# Side-chain swaps in a nanobody designed against a phage tail protein

A tryptophan, set on a strand amid a cluster of phenylalanines, marks the site studied on this phage tail protein from Escherichia coli. Helices and loops carrying charged residues border the cluster. The binder was a 123-residue nanobody. All structures and changes in binding were computed, and none was measured.

Target sequence: SHRALSEHKTLSVSWSHYHSLRVFTCDFKVEANERDSFEKFLARHEGYKSFFWRPPGINRKIRVVCRTWSATEHITYTDFSCQFDEVVI

Starting nanobody: QVQLQESGGGLVQAGGSLRLTCALSERISSAIAYGWFRQPPGKEREFVASLIRFGGITHYTDSVKGRFTISRDNAENTLYLQMNSLKTEDTAVYYCAASDDGFYISDGSDAYWGQGTQVTVSS

Modelled complex:
């Protein structure tokens, strides 16, 4: 397996392989006024519905599922720690 | 009812700059991916730039990298395309688009589209 790291002010991504598919650890810093919209997007996928994503540094779309996430509140932003699991179809 | 409205297009000389604006209605407040596309005369619509709402990740087609900048004003719910060092091949109708279907947007996405604004770059 291998990992690719992407550093941006508001997003950090690393990943590894699991059975030839990628598992991404994503840390989003989301402004306080955007927190509800972010969480609603994840929640409406109910932990099993997939969505398209083009990861930083990977120049093509893939399909992922976000099965779990956690949130750490700060005064002006929320840190969301998400695991995006690559899926086929 | 108009959900995306482009403005700021016009006639500009090569080497010049132009800023396009896309007003996003509150009815698309669930959108998480935004993009600019363009349709040159006699050609199919092509991708120009995209911005993911969370994380701020941008992507650009190679021909505009370093010259165009996509940005969004969260408070005003407005998307911008700053176009510098314009070339005649940038002449096209420019469209903004928004999608709530994922952290990705393309011409084939289920997206909301504006009606377009003409940009003409003269030599």
């Amino acid at each position: 397996s291998h990992r690719a790291l992407s550093e941006h002010k508001t997003l950090s991504v690393s990943w590894s392989h699991y059975h030839s598919l990628r598992v991404f650890t994503c840390d989003f810093k989301v402004e306080a006024n955007e927190r509800d919209s972010f969480e609603k997007f994840l929640a409406r996928h109910e932990g099993y519905k997939s969505f398209f994503w083009r990861p930083p540094g990977i120049n093509r779309k893939i399909r992922v599922v976000c099965r779990t996430w956690s949130a750490t509140e700060h005064i002006t932003y929320t840190d969301f720690s998400c695991q995006f699991d690559e899926v086929v179809i | 009812q108009v959900q995306l409205q482009e403005s700021g297009g016009g006639l500009v000389q090569a080497g010049g700059s132009l800023r396009l604006t896309c007003a996003l209605s509150e009815r698309i407040s669930s959108a998480i991916a935004y993009g600019w596309f363009r349709q040159p005369p006699g050609k199919e619509r092509e991708f120009v730039a995209s911005l993911i709402r969370f994380g701020g990740i941008t992507h650009y087609t190679d021909s505009v990298k370093g010259r165009f900048t996509i940005s969004r004003d969260n408070a005003e719910n407005t998307l911008y395309l700053q176009m510098n060092s314009l070339k005649t091949e940038d002449t096209a109708v420019y469209y903004c688009a928004a999608s709530d279907d994922g952290f990705y947007i393309s011409d084939g996405s289920d997206a909301y589209w504006g009606q377009g604004t003409q940009v003409t770059v003269s030599s």

Numbering is sequential along each chain, not by an antibody scheme. Every swap was made in the binder, and each variant was built from and compared with the incumbent, the best design up to that point.

## 1. Phe103Leu

Phe103, in CDR3, lay against target Phe28, Phe41, Phe51 and Trp53, with a backbone hydrogen bond to target Phe52. For binding the target, Phe103Leu was predicted to be about neutral, and the incumbent stayed. Leucine kept those contacts, reached target Phe84 and added a backbone bond to target Arg54. This pocket apparently accepted hydrophobic bulk without a ring.

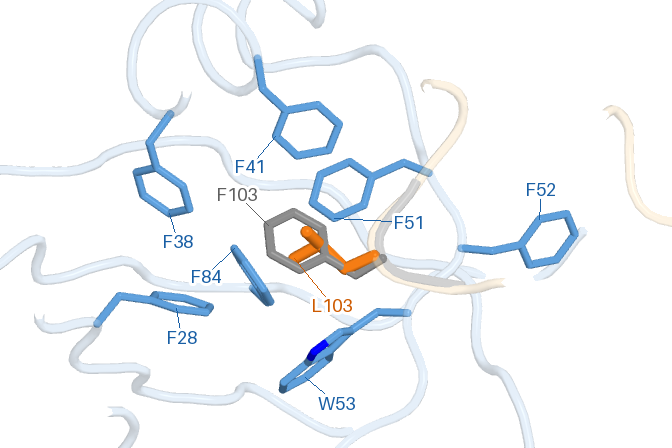
Phe103Leu among target Phe28, Phe41, Phe51, Trp53 and Phe84, with the old side chain gray, the new one orange and target residues blue. The close-ups each come from a single predicted structure, whose polar contacts are dashed; the text counts only contacts that most of the models share.

## 2. Gly56Ile

Gly56, in CDR2, only grazed target His8 and Thr10. Against the incumbent, the Gly56Ile variant was predicted to bind far more weakly. No reliable pose emerged. A branched side chain may have crowded the target or blocked a backbone shape available to glycine.

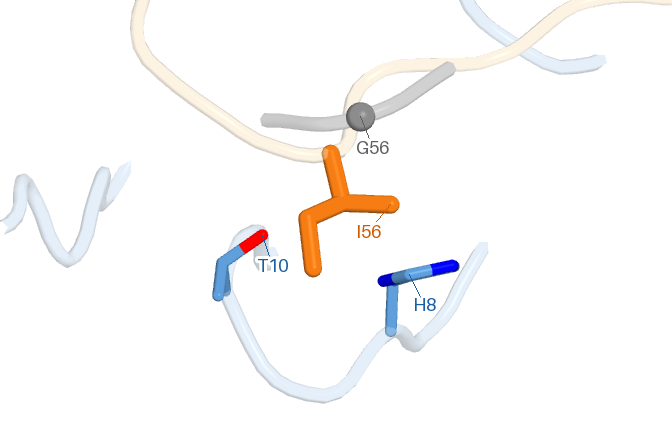
Gly56Ile beside target His8 and Thr10.

## 3. Ile32Leu, Asp100Ser and Phe103Asp

Ile32, in CDR1, touched target Phe41. In CDR3, Asp100 made a backbone hydrogen bond to target Arg44, and Phe103 occupied the aromatic pocket. The predicted effect of these swaps was strongly unfavorable, and the complex could not be modelled with confidence. Burying a charge among aromatic rings at position 103 was a plausible cause, though it was not isolated.

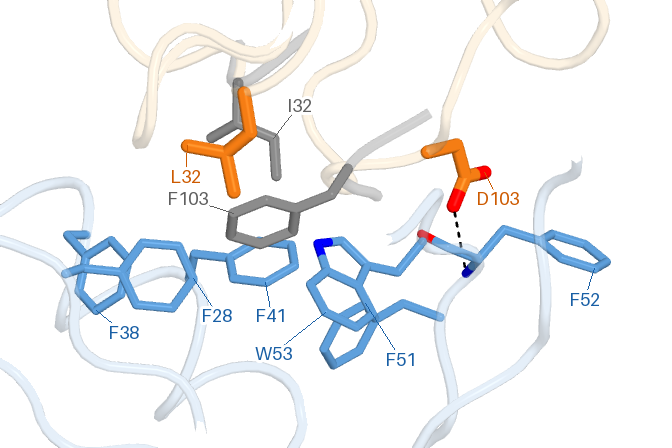
Phe103Asp and Ile32Leu with target Phe28, Phe41, Phe51 and Trp53.

## 4. Arg53Asn, His59Tyr and Tyr104Glu

In CDR2, Arg53 formed a salt bridge with target Glu34 and a hydrogen bond to target Ser37, while His59 touched and hydrogen-bonded to target Arg54. Tyr104, in CDR3, rested on target Phe52, Arg54 and Lys61. With these swaps, predicted binding worsened greatly, leaving no dependable pose. Loss of the arginine's charge or of the ring at 104 could each have contributed.

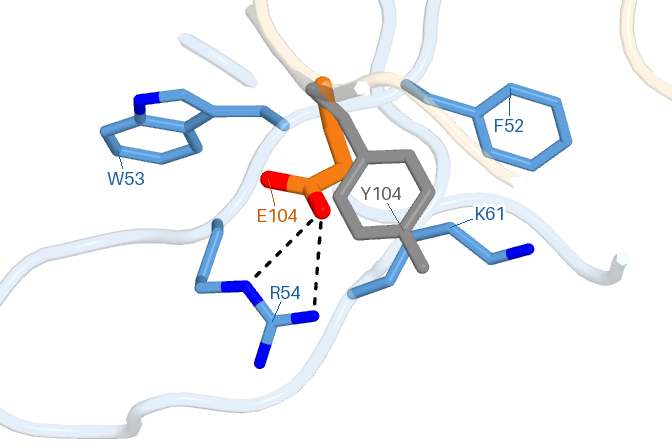
Tyr104Glu with target Phe52, Trp53, Arg54 and Lys61.

## 5. Phe54Ile

Phe54, in CDR2, covered target Val30 and the helical residues Glu34, Ser37 and Phe38. The outcome of Phe54Ile for engagement of the target was a large predicted loss. The binder's placement became uncertain. Isoleucine is also hydrophobic, so the ring's reach and flat face probably mattered here.

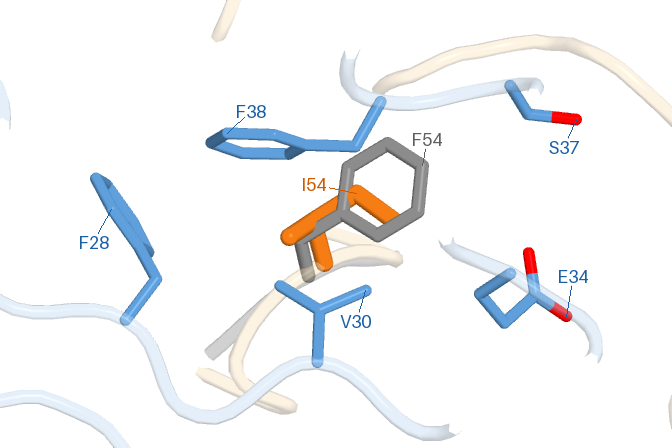
Phe54Ile with target Val30, Glu34, Ser37 and Phe38.

## 6. Gly102Val

Gly102, in CDR3, lightly brushed target Phe41, Phe51 and Phe52. As far as predicted binding went, Gly102Val was highly detrimental. No convincing complex formed, suggesting that the loop ran too close to these residues, or bent too sharply, to accept valine.

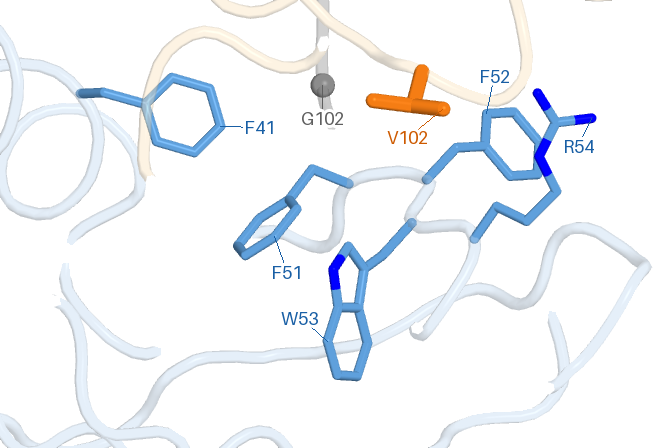
Gly102Val, laid onto the earlier design's pose, near target Phe41, Phe51 and Phe52.

## 7. Gly55Tyr

Gly55, in CDR2, made backbone hydrogen bonds to target His8 and Thr10. The Gly55Tyr variant was predicted to bind more tightly than the incumbent and replaced it.

Tyrosine kept the bond to target Thr10, though not to His8. It settled against target Thr10, Leu11 and Phe28 and hydrogen-bonded to target Trp53. Nearby, binder Ile57 left target Leu11, and binder Phe103 traded target Phe28 for Phe84. The ring probably filled vacant hydrophobic space while its hydroxyl found a polar partner.

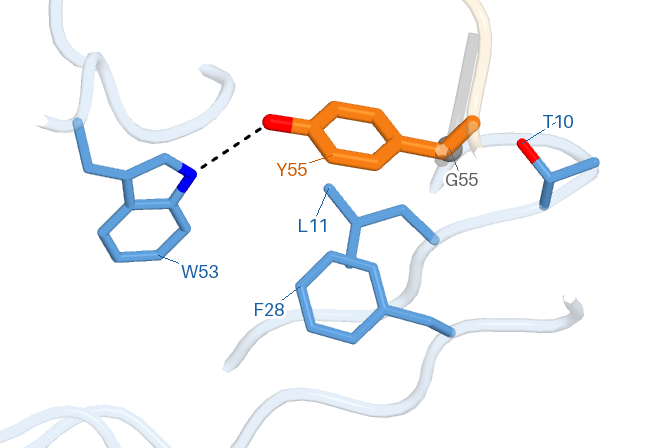
Gly55Tyr with target Thr10, Leu11, Phe28 and Trp53.

## 8. Ile32Phe

Ile32 still leaned on target Phe41. The computed effect of Ile32Phe was unfavorable for binding, and the swap was dropped. Phenylalanine touched the same residue and gained no other partner. The contacts did not explain the loss, although the ring may have been too bulky.

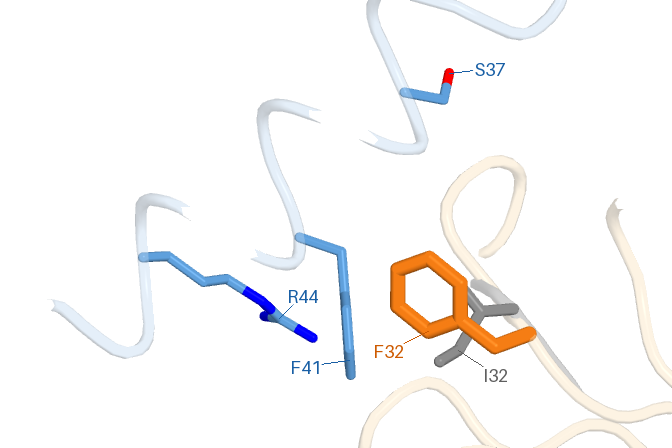
Ile32Phe near target Ser37, Phe41 and Arg44.

## 9. Ile32Met

The same isoleucine against target Phe41 was exchanged for a flexible, unbranched side chain. With Ile32Met, predicted binding worsened. Methionine kept the contact, and binder Phe103 reached target Phe38, but binder Arg53 lost its hydrogen bond to target Ser37. The longer chain may have disturbed the fit along the helix.

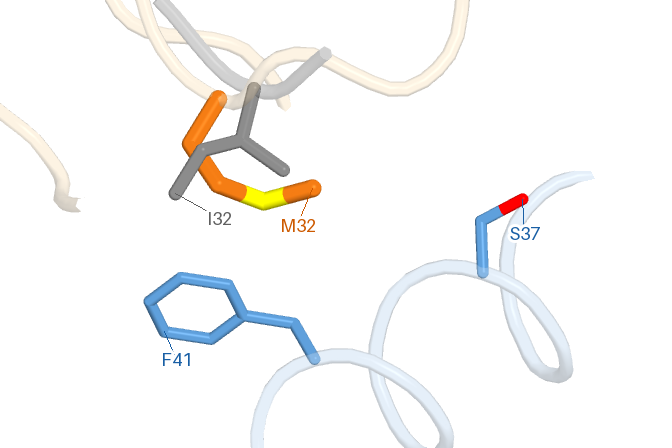
Ile32Met near target Ser37 and Phe41.

## 10. Ile32Thr

Ile32, whose only partner was target Phe41, was replaced by a smaller, polar residue. The predicted outcome of Ile32Thr was an improvement, and this variant became the incumbent.

Threonine still touched target Phe41, and new backbone hydrogen bonds joined binder Asp101 to target Phe52 and binder Phe103 to target Arg54. A compact side chain may have let CDR3 settle closer to the target strand, consistent with the poorer showing of phenylalanine and methionine.

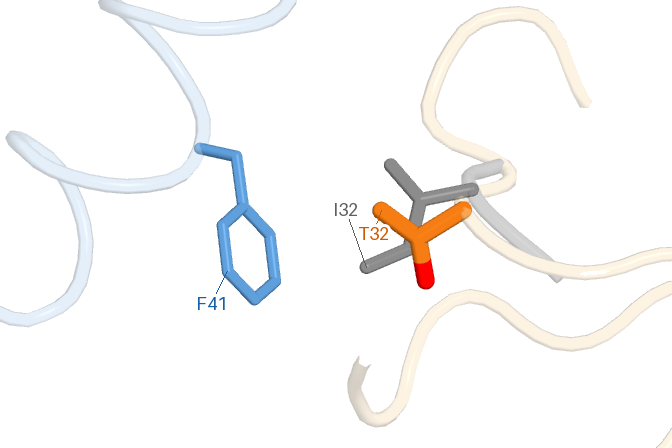
Ile32Thr against target Phe41.

## 11. Gly102Ile

Gly102 made only glancing contact with target Phe41, Phe51 and Phe52. For binding the target, Gly102Ile was predicted to be severely detrimental. As with valine, no trustworthy pose was found. Light contact at this glycine probably did not mean spare room.

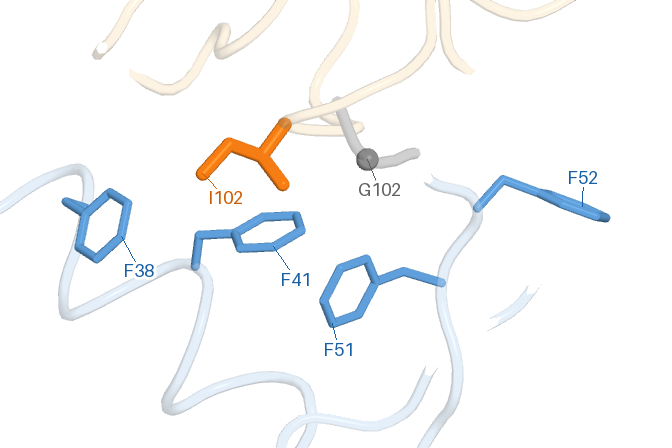
Gly102Ile near target Phe38, Phe41, Phe51 and Phe52.

## 12. Ser30Asp, Thr32Glu and Tyr55Trp

In CDR1, Ser30 grazed target Arg44 and Thr32 touched target Phe41. Tyr55 lay against target Thr10, Leu11 and Phe28, hydrogen-bonding to Thr10 and Trp53. Compared with the incumbent, this variant was predicted to bind much more weakly, and its pose was unresolved. Glutamate brought length and charge beside an aromatic ring, and tryptophan was bulkier than tyrosine and lacked its hydroxyl. Either could have been responsible.

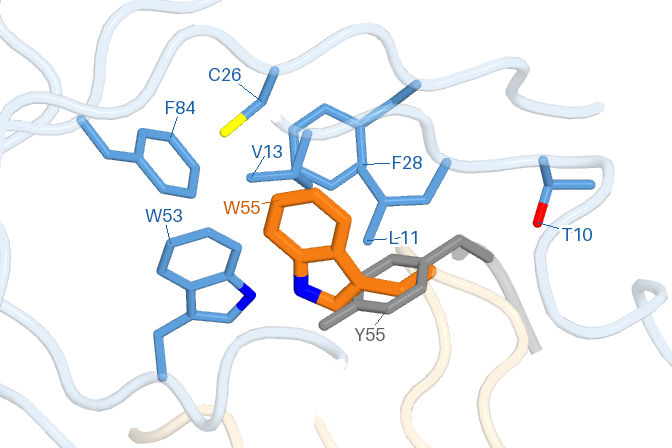
Tyr55Trp, laid onto the earlier design's pose, with target Thr10, Leu11, Phe28 and Trp53.

## 13. Ser30His, Gly56Asp and Phe103Ser

Ser30 and Gly56 skimmed target Arg44 and Thr10, respectively. Phe103 contacted target Phe41, Phe51, Trp53 and Phe84, with backbone bonds to target Phe52 and Arg54. The modelled effect of these swaps was very unfavorable, with no credible arrangement of the complex. Serine would likely have left the pocket unfilled, but the loss of Gly56 might have sufficed alone.

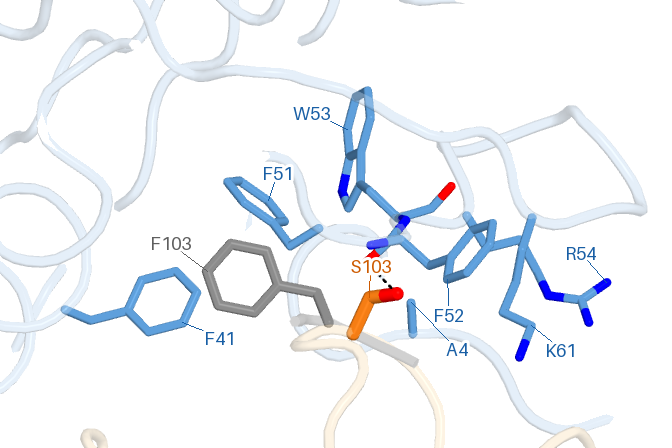
Phe103Ser with target Phe41, Phe51, Phe52 and Trp53.

## 14. Phe54Val, Phe103Tyr and Tyr104Met

Phe54 lay along the target helix at Glu34, Ser37 and Phe38, Phe103 filled the aromatic pocket, and Tyr104 covered target Phe52, Arg54 and Lys61. With these swaps, predicted binding worsened sharply, and no pose was well supported. Valine at 54 resembled the isoleucine tried earlier and could account for this, so the other swaps could not be judged.

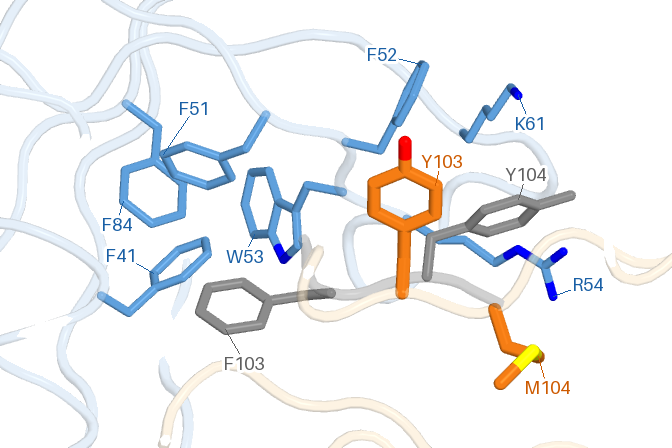
Phe103Tyr and Tyr104Met, laid onto the earlier design's pose, with target Phe41, Phe52, Trp53, Arg54 and Lys61.

## 15. Phe54Tyr, Ile57Asn and Ser106Asp

In CDR2, Phe54 contacted target Val30, Glu34, Ser37 and Phe38, and Ile57 rested on target Pro56. Ser106, in CDR3, had no stable partner. The outcome for engagement of the target was a predicted improvement, and all three swaps entered the incumbent.

Tyr54 left target Val30 but stayed on the helix, hydrogen-bonding to target Ser37 and to the backbone of Ser37 and Phe38. Asn57 only brushed target Pro56. Asp106 formed a salt bridge with target Arg54, and the unchanged binder Asp107 formed one with target Lys61. Binder Phe103 regained target Phe28, while the backbone bonds gained in variant 10 disappeared. Keeping a ring at 54 while adding hydrogen bonds and charge pairs plausibly helped, but no single swap could be credited.

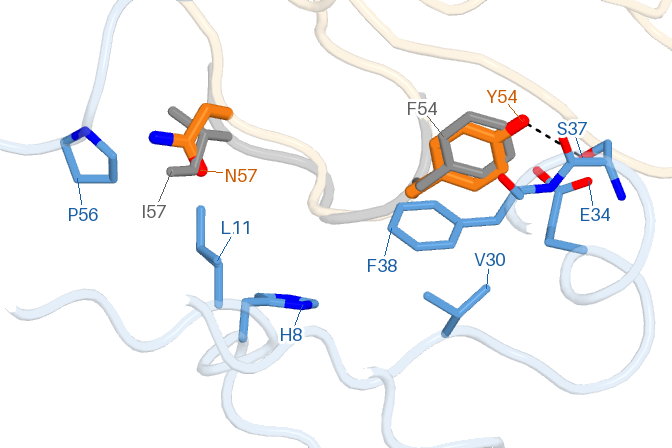
Phe54Tyr and Ile57Asn with target Glu34, Ser37, Phe38 and Pro56.

## 16. Ala33Ser

Ala33, in CDR1, had no persistent contact with the target. As far as predicted binding went, Ala33Ser was roughly neutral, and the incumbent was retained. Serine found no partner either, which probably explains why this small change mattered little.

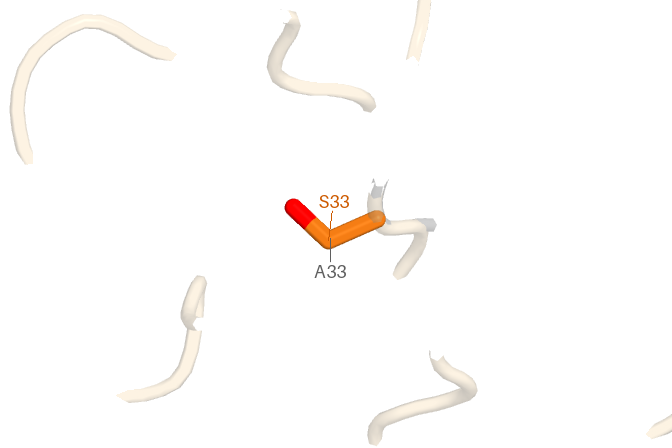
Ala33Ser, with no target residue close enough to be drawn.

## The final design and what the target favors

The best design was variant 15, carrying Ile32Thr, Phe54Tyr, Gly55Tyr, Ile57Asn and Ser106Asp. It was predicted to bind far better than the starting nanobody, with a confidently modelled interface.

Final nanobody: QVQLQESGGGLVQAGGSLRLTCALSERISSATAYGWFRQPPGKEREFVASLIRYYGNTHYTDSVKGRFTISRDNAENTLYLQMNSLKTEDTAVYYCAASDDGFYIDDGSDAYWGQGTQVTVSS

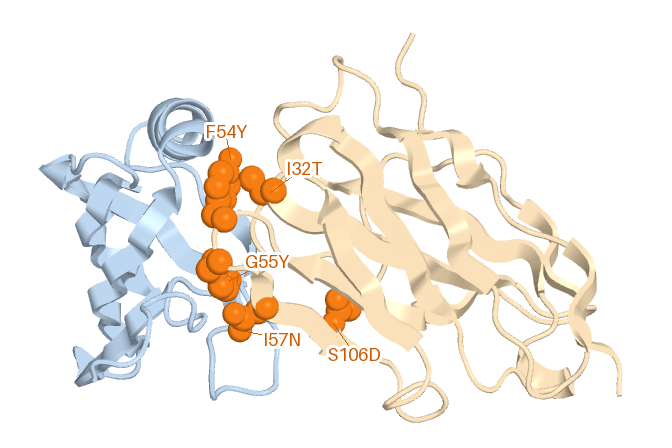
The final complex, with the target pale blue, the binder pale orange and side chains that differ from the start as orange spheres.

The predictions favored an interface carried by CDR2 and CDR3. Binder position 103 suited phenylalanine or leucine in the pocket around target Trp53. Position 54 suited an aromatic ring along the helix, and position 55 a tyrosine reaching target Leu11, Phe28 and Trp53. At position 32, a small threonine was preferred against target Phe41.

Around this core, binder Tyr104 covered target Phe52, Arg54 and Lys61, and complementary charges lined the rim. Binder Arg53 and framework Arg72 paired with target Glu34, while binder Asp106 and Asp107 paired with target Arg54 and Lys61. None of these was tested alone.

The predictions argued against branched side chains in place of binder Gly56 or Gly102, isoleucine at 54, and large residues at 32. Charged or small polar residues at 103 also appeared best avoided, although they were tried only alongside other swaps.